# Fitting a nanobody to a bacterial short-chain enoyl-CoA hydratase

This site on a bacterial short-chain enoyl-CoA hydratase posed a problem of mixed chemistry. Built largely from loops, it placed hydrophobic side chains close to charged ones, so a binder had to cover the greasy patches without stripping water from charges it could not pair.

The target sequence: MGFVKLEQQGSVGILTIDRPEALNALNSQVLADLDATLDQIEANESIYVVILTGAGRSFVAGADIAEMKEFSSIDGKRFGVRGGSVFLKLENLSKPVIAAINGFALGGGCELAMSCDIRLASEKAKFGQPEVGLGITPGFGGTQRLPRIVGVSKAMELILTGKVIGASEAQTIGLVSYVYPPEELMDKALELANAICQNAQIAVCESKKCIRMGMQTDIATGSAFEAEAFGVTCGTADKNEGMGAFLEKRAEKHFQNK

The starting nanobody (VHH): QVQLQESGGGLVQPGGSLRLSCAASGGTFIILGESWVRQAPGEGREWVSSIDLEDGTPFYADSVKGRFTIARDNVKNTLYLLMDSLKSDDTAVYYCAKVDLSENGTIRVHWGQGTQVTVSS

Predicted structure:
Amino acid sequence: MGFVKLEQQGSVGILTIDRPEALNALNSQVLADLDATLDQIEANESIYVVILTGAGRSFVAGADIAEMKEFSSIDGKRFGVRGGSVFLKLENLSKPVIAAINGFALGGGCELAMSCDIRLASEKAKFGQPEVGLGITPGFGGTQRLPRIVGVSKAMELILTGKVIGASEAQTIGLVSYVYPPEELMDKALELANAICQNAQIAVCESKKCIRMGMQTDIATGSAFEAEAFGVTCGTADKNEGMGAFLEKRAEKHFQNK
Amino acid sequence: QVQLQESGGGLVQPGGSLRLSCAASGGTFIILGESWVRQAPGEGREWVSSIDLEDGTPFYADSVKGRFTIARDNVKNTLYLLMDSLKSDDTAVYYCAKVDLSENGTIRVHWGQGTQVTVSS
Repeated sequence: MGFVKLEQQGSVGILTIDRPEALNALNSQVLADLDATLDQIEANESIYVVILTGAGRSFVAGADIAEMKEFSSIDGKRFGVRGGSVFLKLENLSKPVIAAINGFALGGGCELAMSCDIRLASEKAKFGQPEVGLGITPGFGGTQRLPRIVGVSKAMELILTGKVIGASEAQTIGLVSYVYPPEELMDKALELANAICQNAQIAVCESKKCIRMGMQTDIATGSAFEAEAFGVTCGTADKNEGMGAFLEKRAEKHFQNK
Repeated sequence: QVQLQESGGGLVQPGGSLRLSCAASGGTFIILGESWVRQAPGEGREWVSSIDLEDGTPFYADSVKGRFTIARDNVKNTLYLLMDSLKSDDTAVYYCAKVDLSENGTIRVHWGQGTQVTVSS
């Protein structure tokens, strides 16, 4: 039993950060538990889509200051590299990840949310990168992901002031897609996850890969990568089923994910 | 400095009930949440329940949902855990925890000393 819980509902994996007595603050053990659980998810062919959320009041309210207080410079670098690599693993997971942001998403928690593919928020959610108020930078990719998501000027404002914003403002600046009442958040996350699960999963996974990798290079290189992925999906049984259903005017499709 | 003291533990038969209390003294903080956490012999700590102090919304671990009730007396500054339908698996030391968020965004967790709950026939 660790700080990260994985439950399965149909083809949806519900990944929960389960340290609510500390508002799900990240420490080395939470990062290790997340890392190991991501490997389990990647290997589990019955999980198509992941929902990431926090137990209790918070999504993730930052990194554990007690652990970081005693860090040397090298300790800080190693911690940043470790957390950054786990968040890159999440970002590069073959399966889509929906963040169901049920409360505080601060510091490392905001960075974790930004490492997901889609962000849905409770009306109670709060977002911020307050690290400069502690004399440090964001350590898990916030300086990279936030400007790519909300634009450079807004990212500078949020990171350099350390201010905290609510869910409505987060939606307005594009940090989250939708905001829901707290009691509806998980149902809405499951609705979206199930909509993705109804599609051909090889095509879903390859499309995520194209978006993720293409955004790290020029459009010509990204388009060439997409053409290769397009070719891969043309060789699947699900391509034949999807196109066959369309040409035969069938509403139901029976994807085999192969 | 906040000091937390649990009480109300004891020996109880399966199916029985207990009420745990956690009294707080010292320090004045903006407390964001209060929780119960338990630790069985040879096990790691397990979150049991939390309460949101802004709106009173309770949260429960699946293992205790429907059997345990978290509550707070704001006048006495006391957190409660009402435990019904107790099972042998509930045997553990129960700790209360209170979490604050300082003005510069740090998370700090305050722990009590723990109270033993033993469920045995």

Nothing here was measured: the structures were predicted, and each ranking came from how a prediction model judged that variant's interface. Residues are numbered sequentially along each chain, not by an antibody scheme. Each step mutated the best nanobody so far, called the template.

## 1. Methionine in place of Leu101, lysine in place of Asn104

In CDR3, Leu101 rested on the target's Leu106, while Asn104 grazed its Gly133 and Leu134. The double mutant ranked far higher and became the template.

Met101 reached the target's Phe104 as well as Leu106, whereas Lys104 only brushed its Pro130. The longer, flexible methionine plausibly covered that hydrophobic patch better, although the two mutations were not tested separately.

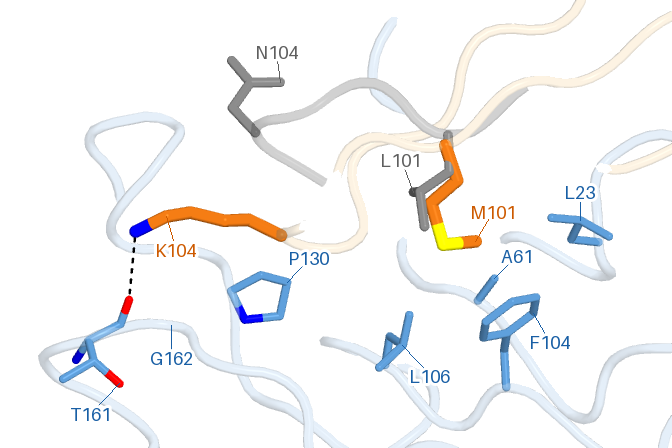
Methionine in place of Leu101 and lysine in place of Asn104, with old side chains gray, new ones orange, and target residues including Phe104, Leu106 and Pro130 blue. Dashes in these pictures mark polar contacts in a single prediction; some don't hold up in repeat predictions, and the text doesn't count them.

## 2. Isoleucine in place of Thr106

Thr106, also in CDR3, lay against the target's Ile65 and Leu134. Isoleucine ranked lower, so the template was kept.

The new side chain touched the same two residues, leaving the drop unexplained by contacts. Perhaps this position remained partly exposed to water and preferred a polar group.

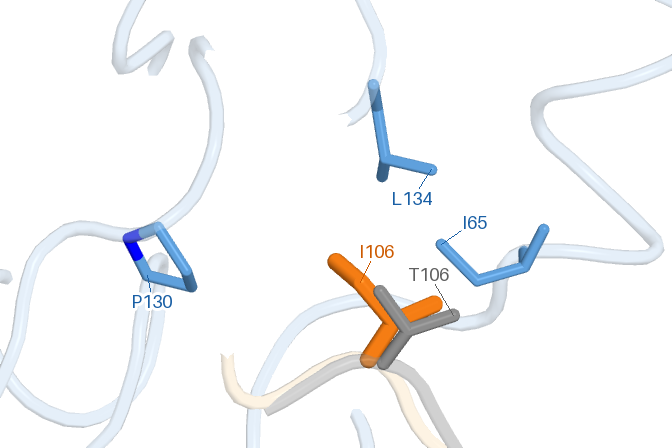
Isoleucine in place of Thr106, with the target's Ile65, Pro130 and Leu134.

## 3. Tyrosine in place of Ser50, valine in place of Met101

Ser50 in CDR2 just reached the target's Pro20, and Met101 covered its Phe104 and Leu106. This pair ranked far lower and was discarded.

The model could not place the nanobody reliably, so there were no new contacts to read. Valine may have been too short for the hydrophobic patch, or position 50 may have needed its small, polar serine.

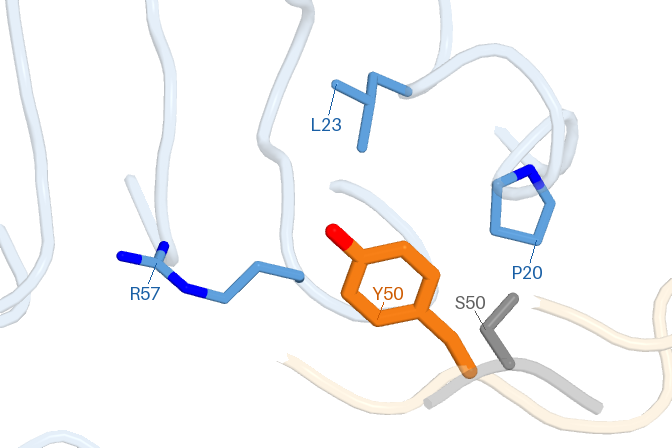
Tyrosine in place of Ser50, with the target's Pro20, Leu23 and Arg57.

## 4. Alanine in place of Val99, serine in place of Lys104

Val99 in CDR3 sat on the target's Leu23, and Lys104 skimmed its Pro130. The variant ranked about level with the template, which stayed.

Ala99 still touched Leu23, and Ser104 settled against the target's Gly133 and Leu134, but the nanobody's Ile107 lost its own contact with Leu23. Gains and losses may have cancelled, or each may have mattered little.

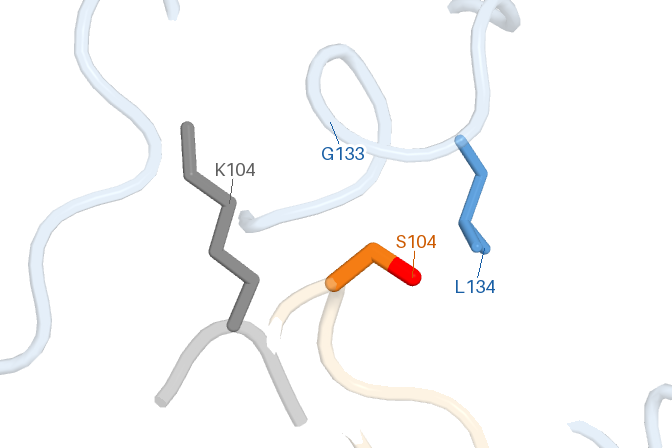
Serine in place of Lys104, with the target's Gly133 and Leu134 and the old binder laid onto the new pose.

## 5. Isoleucine in place of Asp52

Asp52 in CDR2 lay against the target's Arg57 and formed a salt bridge with it. On its own, this mutation left the design ranked far lower, and it was dropped.

No dependable pose emerged. Isoleucine cannot pair with a positively charged guanidinium group, so the likely cost was leaving the arginine beside a hydrocarbon where it had had an opposite charge.

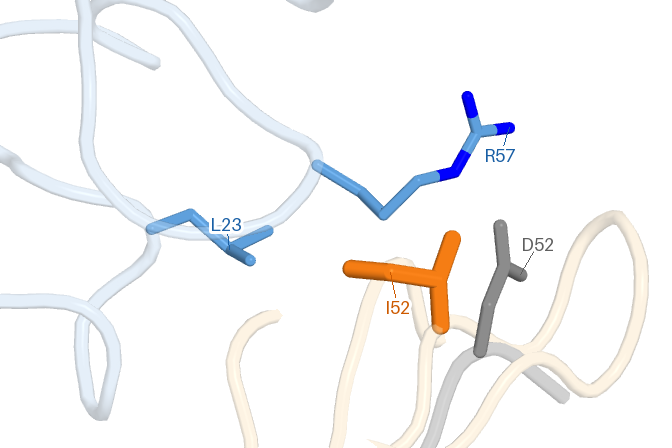
Isoleucine in place of Asp52, with the target's Leu23 and Arg57.

## 6. Threonine in place of Ile31, serine in place of Lys104

Ile31 in CDR1 had no consistent contact with the target, and Lys104 had only its glancing one with Pro130. The result ranked lower, and neither mutation was kept.

Thr31 also lacked a steady partner, while Ser104 met the target's Gly133. Since that serine had been tolerated in step 4, albeit in different company, suspicion fell on Thr31, perhaps through an effect on the shape of CDR1.

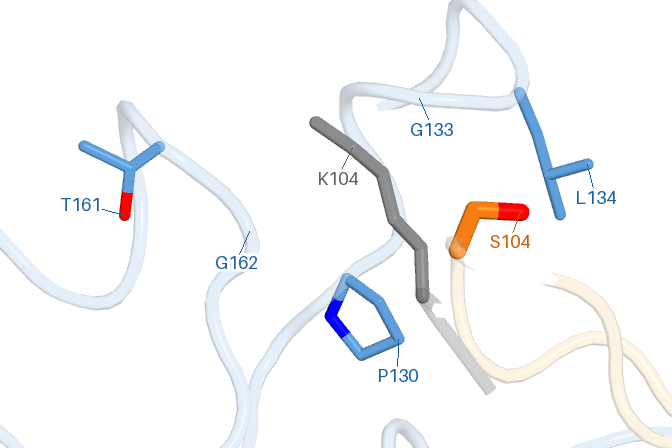
Serine in place of Lys104, with target residues including Pro130, Gly133 and Leu134.

## 7. Alanine in place of Ser50, tryptophan in place of Val109

Ser50 lightly touched the target's Pro20, and Val109 in CDR3 leaned on its Ala22. Against the template, this variant ranked far lower and was set aside.

Its position on the target was uncertain. A bulky indole might not have fitted where valine met the target's loop, but losing the serine hydroxyl could also have contributed.

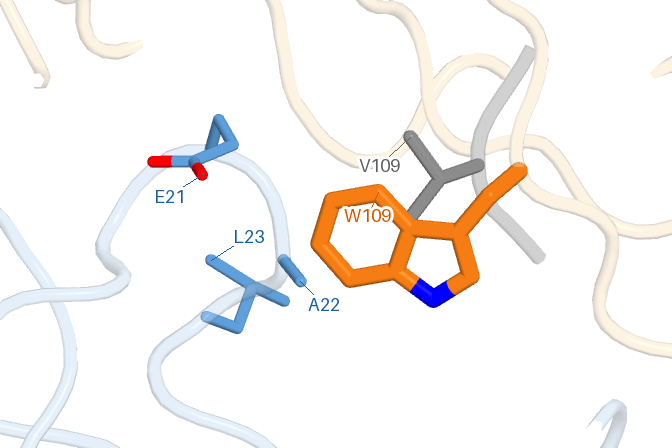
Tryptophan in place of Val109, laid onto the earlier design's pose, with the target's Glu21, Ala22 and Leu23.

## 8. Alanine in place of Val99, isoleucine in place of Thr106

Val99 contacted the target's Leu23, and Thr106 its Ile65 and Leu134. The template held, as the combination ranked lower.

Both new side chains kept those partners, so the contacts offered no explanation. Ile106 was the likelier cause, having lowered the ranking by itself in step 2.

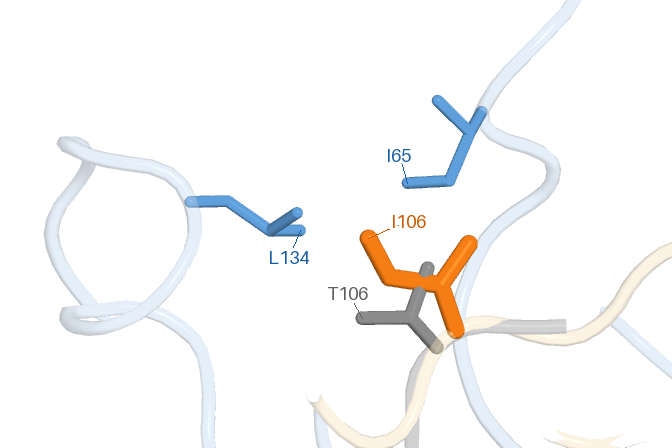
Isoleucine in place of Thr106, with the target's Ile65 and Leu134.

## 9. Valine in place of Gly33

Gly33 in CDR1, having no side chain, made no lasting contact with the target. With valine there, the design ranked higher and became the new template.

Val33 pressed against the target's Leu23 and Arg57, probably filling empty space between them and perhaps stiffening the loop. The nanobody's Glu54 lost its salt bridge to Arg57, which suggested that this particular charge pair was dispensable.

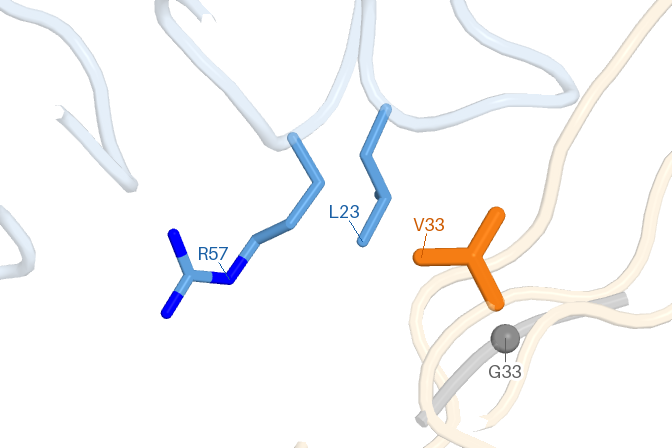
Valine in place of Gly33, with the target's Leu23 and Arg57.

## 10. Aspartate in place of Ser35, serine in place of Asp52

Ser35 in CDR1 touched the target's Glu21, while Asp52 in this template formed salt bridges with both its Arg57 and Lys124. The mutant ranked far lower and went no further.

The prediction gave no trustworthy arrangement. Either mutation could have hurt electrostatically: Asp35 would put a negative charge beside a glutamate, and Ser52 would withdraw one from two basic residues.

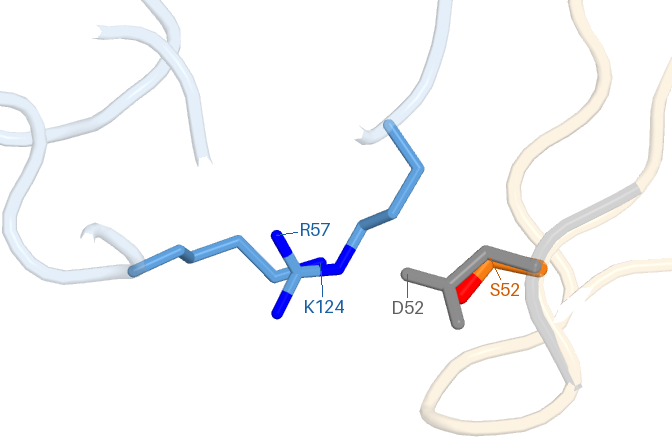
Serine in place of Asp52, laid onto the earlier design's pose, with the target's Arg57 and Lys124.

## 11. Asparagine in place of Thr106

Thr106 still sat against the target's Ile65 and Leu134. Asparagine ranked about the same and was not adopted.

Asn106 preserved both contacts, and the nanobody's Ile107 picked up the target's Ala22. Tolerance of one polar residue for another fitted the idea of a partly exposed position.

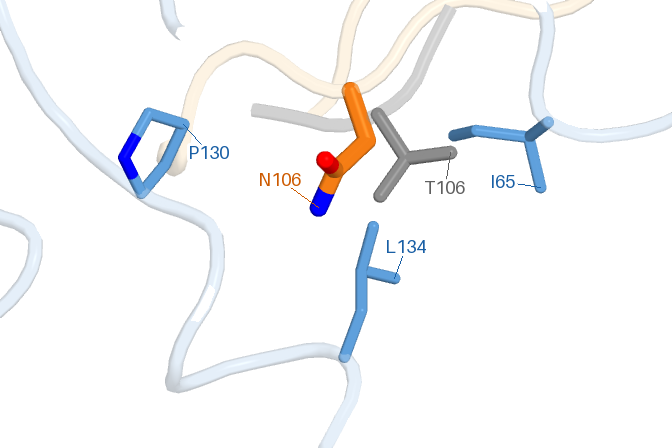
Asparagine in place of Thr106, with the target's Ile65, Pro130 and Leu134.

## 12. Arginine in place of Ser50, lysine in place of Thr106

Ser50 lay at the fringe of the target's Pro20, and Thr106 on its Ile65 and Leu134. Together the mutations ranked far lower, leaving the template unchanged.

No convincing complex was predicted. Arg50 would have brought a long, positive side chain near the target's Arg57, making it a reasonable suspect, though its effect was not isolated.

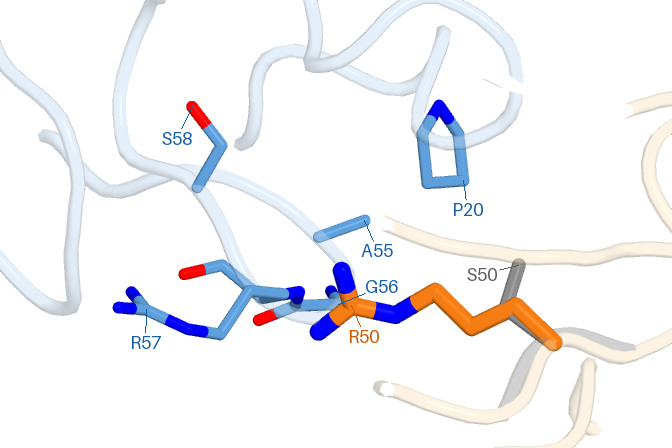
Arginine in place of Ser50, laid onto the earlier design's pose, with target residues including Pro20, Gly56 and Arg57.

## 13. Tyrosine in place of Phe59

The ring of Phe59 in CDR2 covered the target's Gly56 and Arg57. The ranking hardly moved, and phenylalanine stayed.

Tyr59 kept that packing and added a hydrogen bond to the target's Lys124. Elsewhere, the nanobody's Ile107 gained the target's Ala22, while Thr106 lost the target's Leu134. The new bond may have brought little because it merely replaced bonds to water.

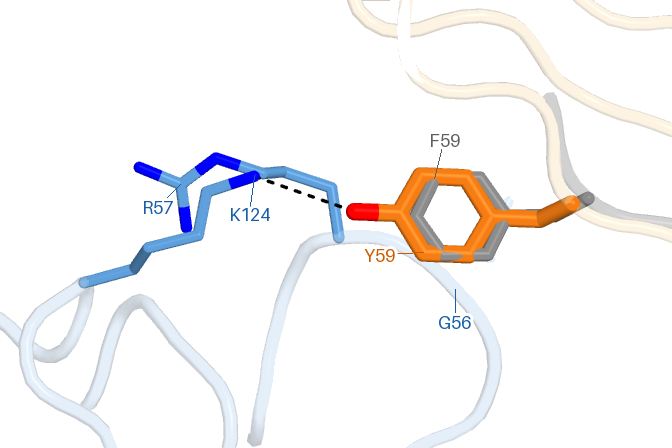
Tyrosine in place of Phe59, with the target's Gly56, Arg57 and Lys124.

## 14. Arginine in place of Thr106

This mutation again replaced the threonine lying on the target's Ile65 and Leu134. It ranked on a par with the template and was not carried forward.

Arg106 made no persistent contact with the target. That the packing could disappear without evident cost implied it contributed little.

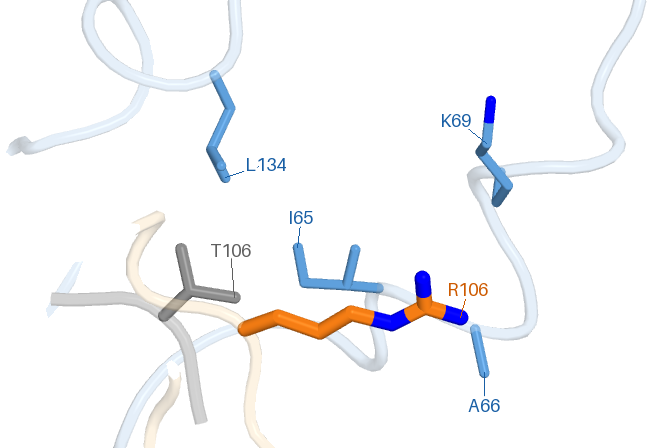
Arginine in place of Thr106, with the target's Ile65, Ala66, Lys69 and Leu134.

## 15. Isoleucine in place of Leu32, proline in place of Ile107

Leu32 in CDR1 touched the target's Phe104, and Ile107 in CDR3 its Leu23. The pair ranked higher, and both mutations entered the template.

Ile32 now spanned the target's Leu23 and Phe104, and Pro107 its Leu23 and Ala61. Isoleucine's different branching may have fitted better, and proline may have steadied CDR3, but the credit could not be divided.

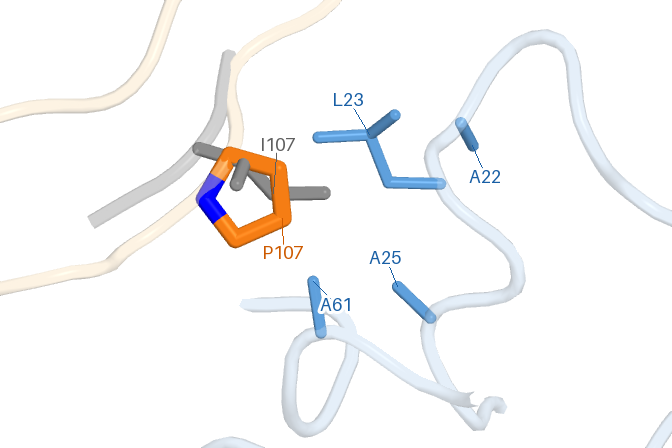
Proline in place of Ile107, with the target's Ala22, Leu23, Ala25 and Ala61.

## 16. Isoleucine in place of Val33, glutamine in place of Asp52

Val33 nestled against the target's Leu23 and Arg57, and Asp52 paired with its Arg57 and Lys124. This variant ranked far lower and was rejected.

Ile33 retained only Leu23. Gln52 still touched Arg57 but, being neutral, formed neither salt bridge. The nanobody's Asp55 also lost its bridge to Lys124, and Pro107 its contact with Leu23. The missing charge was the probable cause, consistent with step 5, although the larger Ile33 may have added to it.

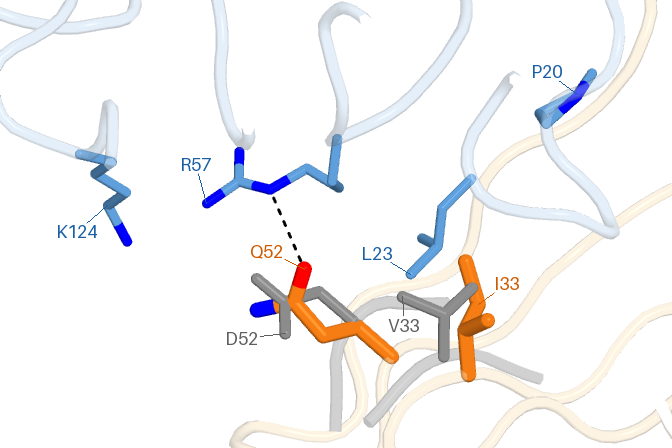
Glutamine in place of Asp52 and isoleucine in place of Val33, with the target's Pro20, Leu23, Arg57 and Lys124.

## The final design and what the target wanted

The best design was the template from step 15: QVQLQESGGGLVQPGGSLRLSCAASGGTFIIIVESWVRQAPGEGREWVSSIDLEDGTPFYADSVKGRFTIARDNVKNTLYLLMDSLKSDDTAVYYCAKVDMSEKGTPRVHWGQGTQVTVSS

It carried Ile32, Val33, Met101, Lys104 and Pro107, ranked far higher than the start, and had a confidently predicted interface.

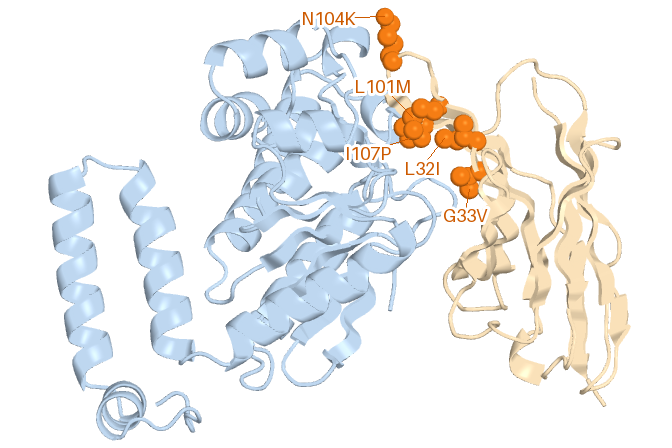
The final complex, with the target pale blue, the binder pale orange and side chains that differ from the start as orange spheres.

The predictions favored hydrophobic cover over the target's Leu23, Phe104 and Leu106. On the nanobody, that meant a long, flexible side chain at 101 and compact nonpolar ones at 32, 33, 99 and 107, though only Val33 was shown to help on its own. They also favored aspartate at 52, facing the target's Arg57 and Lys124, with the nanobody's Asp55 alongside and either phenylalanine or tyrosine at 59. The framework's Val37, Arg45, Trp47 and Trp111 met the target around Pro20 and Glu21, but were never varied.

The clearest thing to avoid, on these predictions, was removing the charge of Asp52. Replacing the nanobody's Ser50 or Ile31, shortening Met101, or introducing aspartate at 35 or tryptophan at 109 also looked risky, though each was tried only alongside another mutation. Position 106 accepted polar threonine, asparagine or arginine but fared worse with isoleucine, so added hydrophobic bulk was better spent beside the target's Leu23.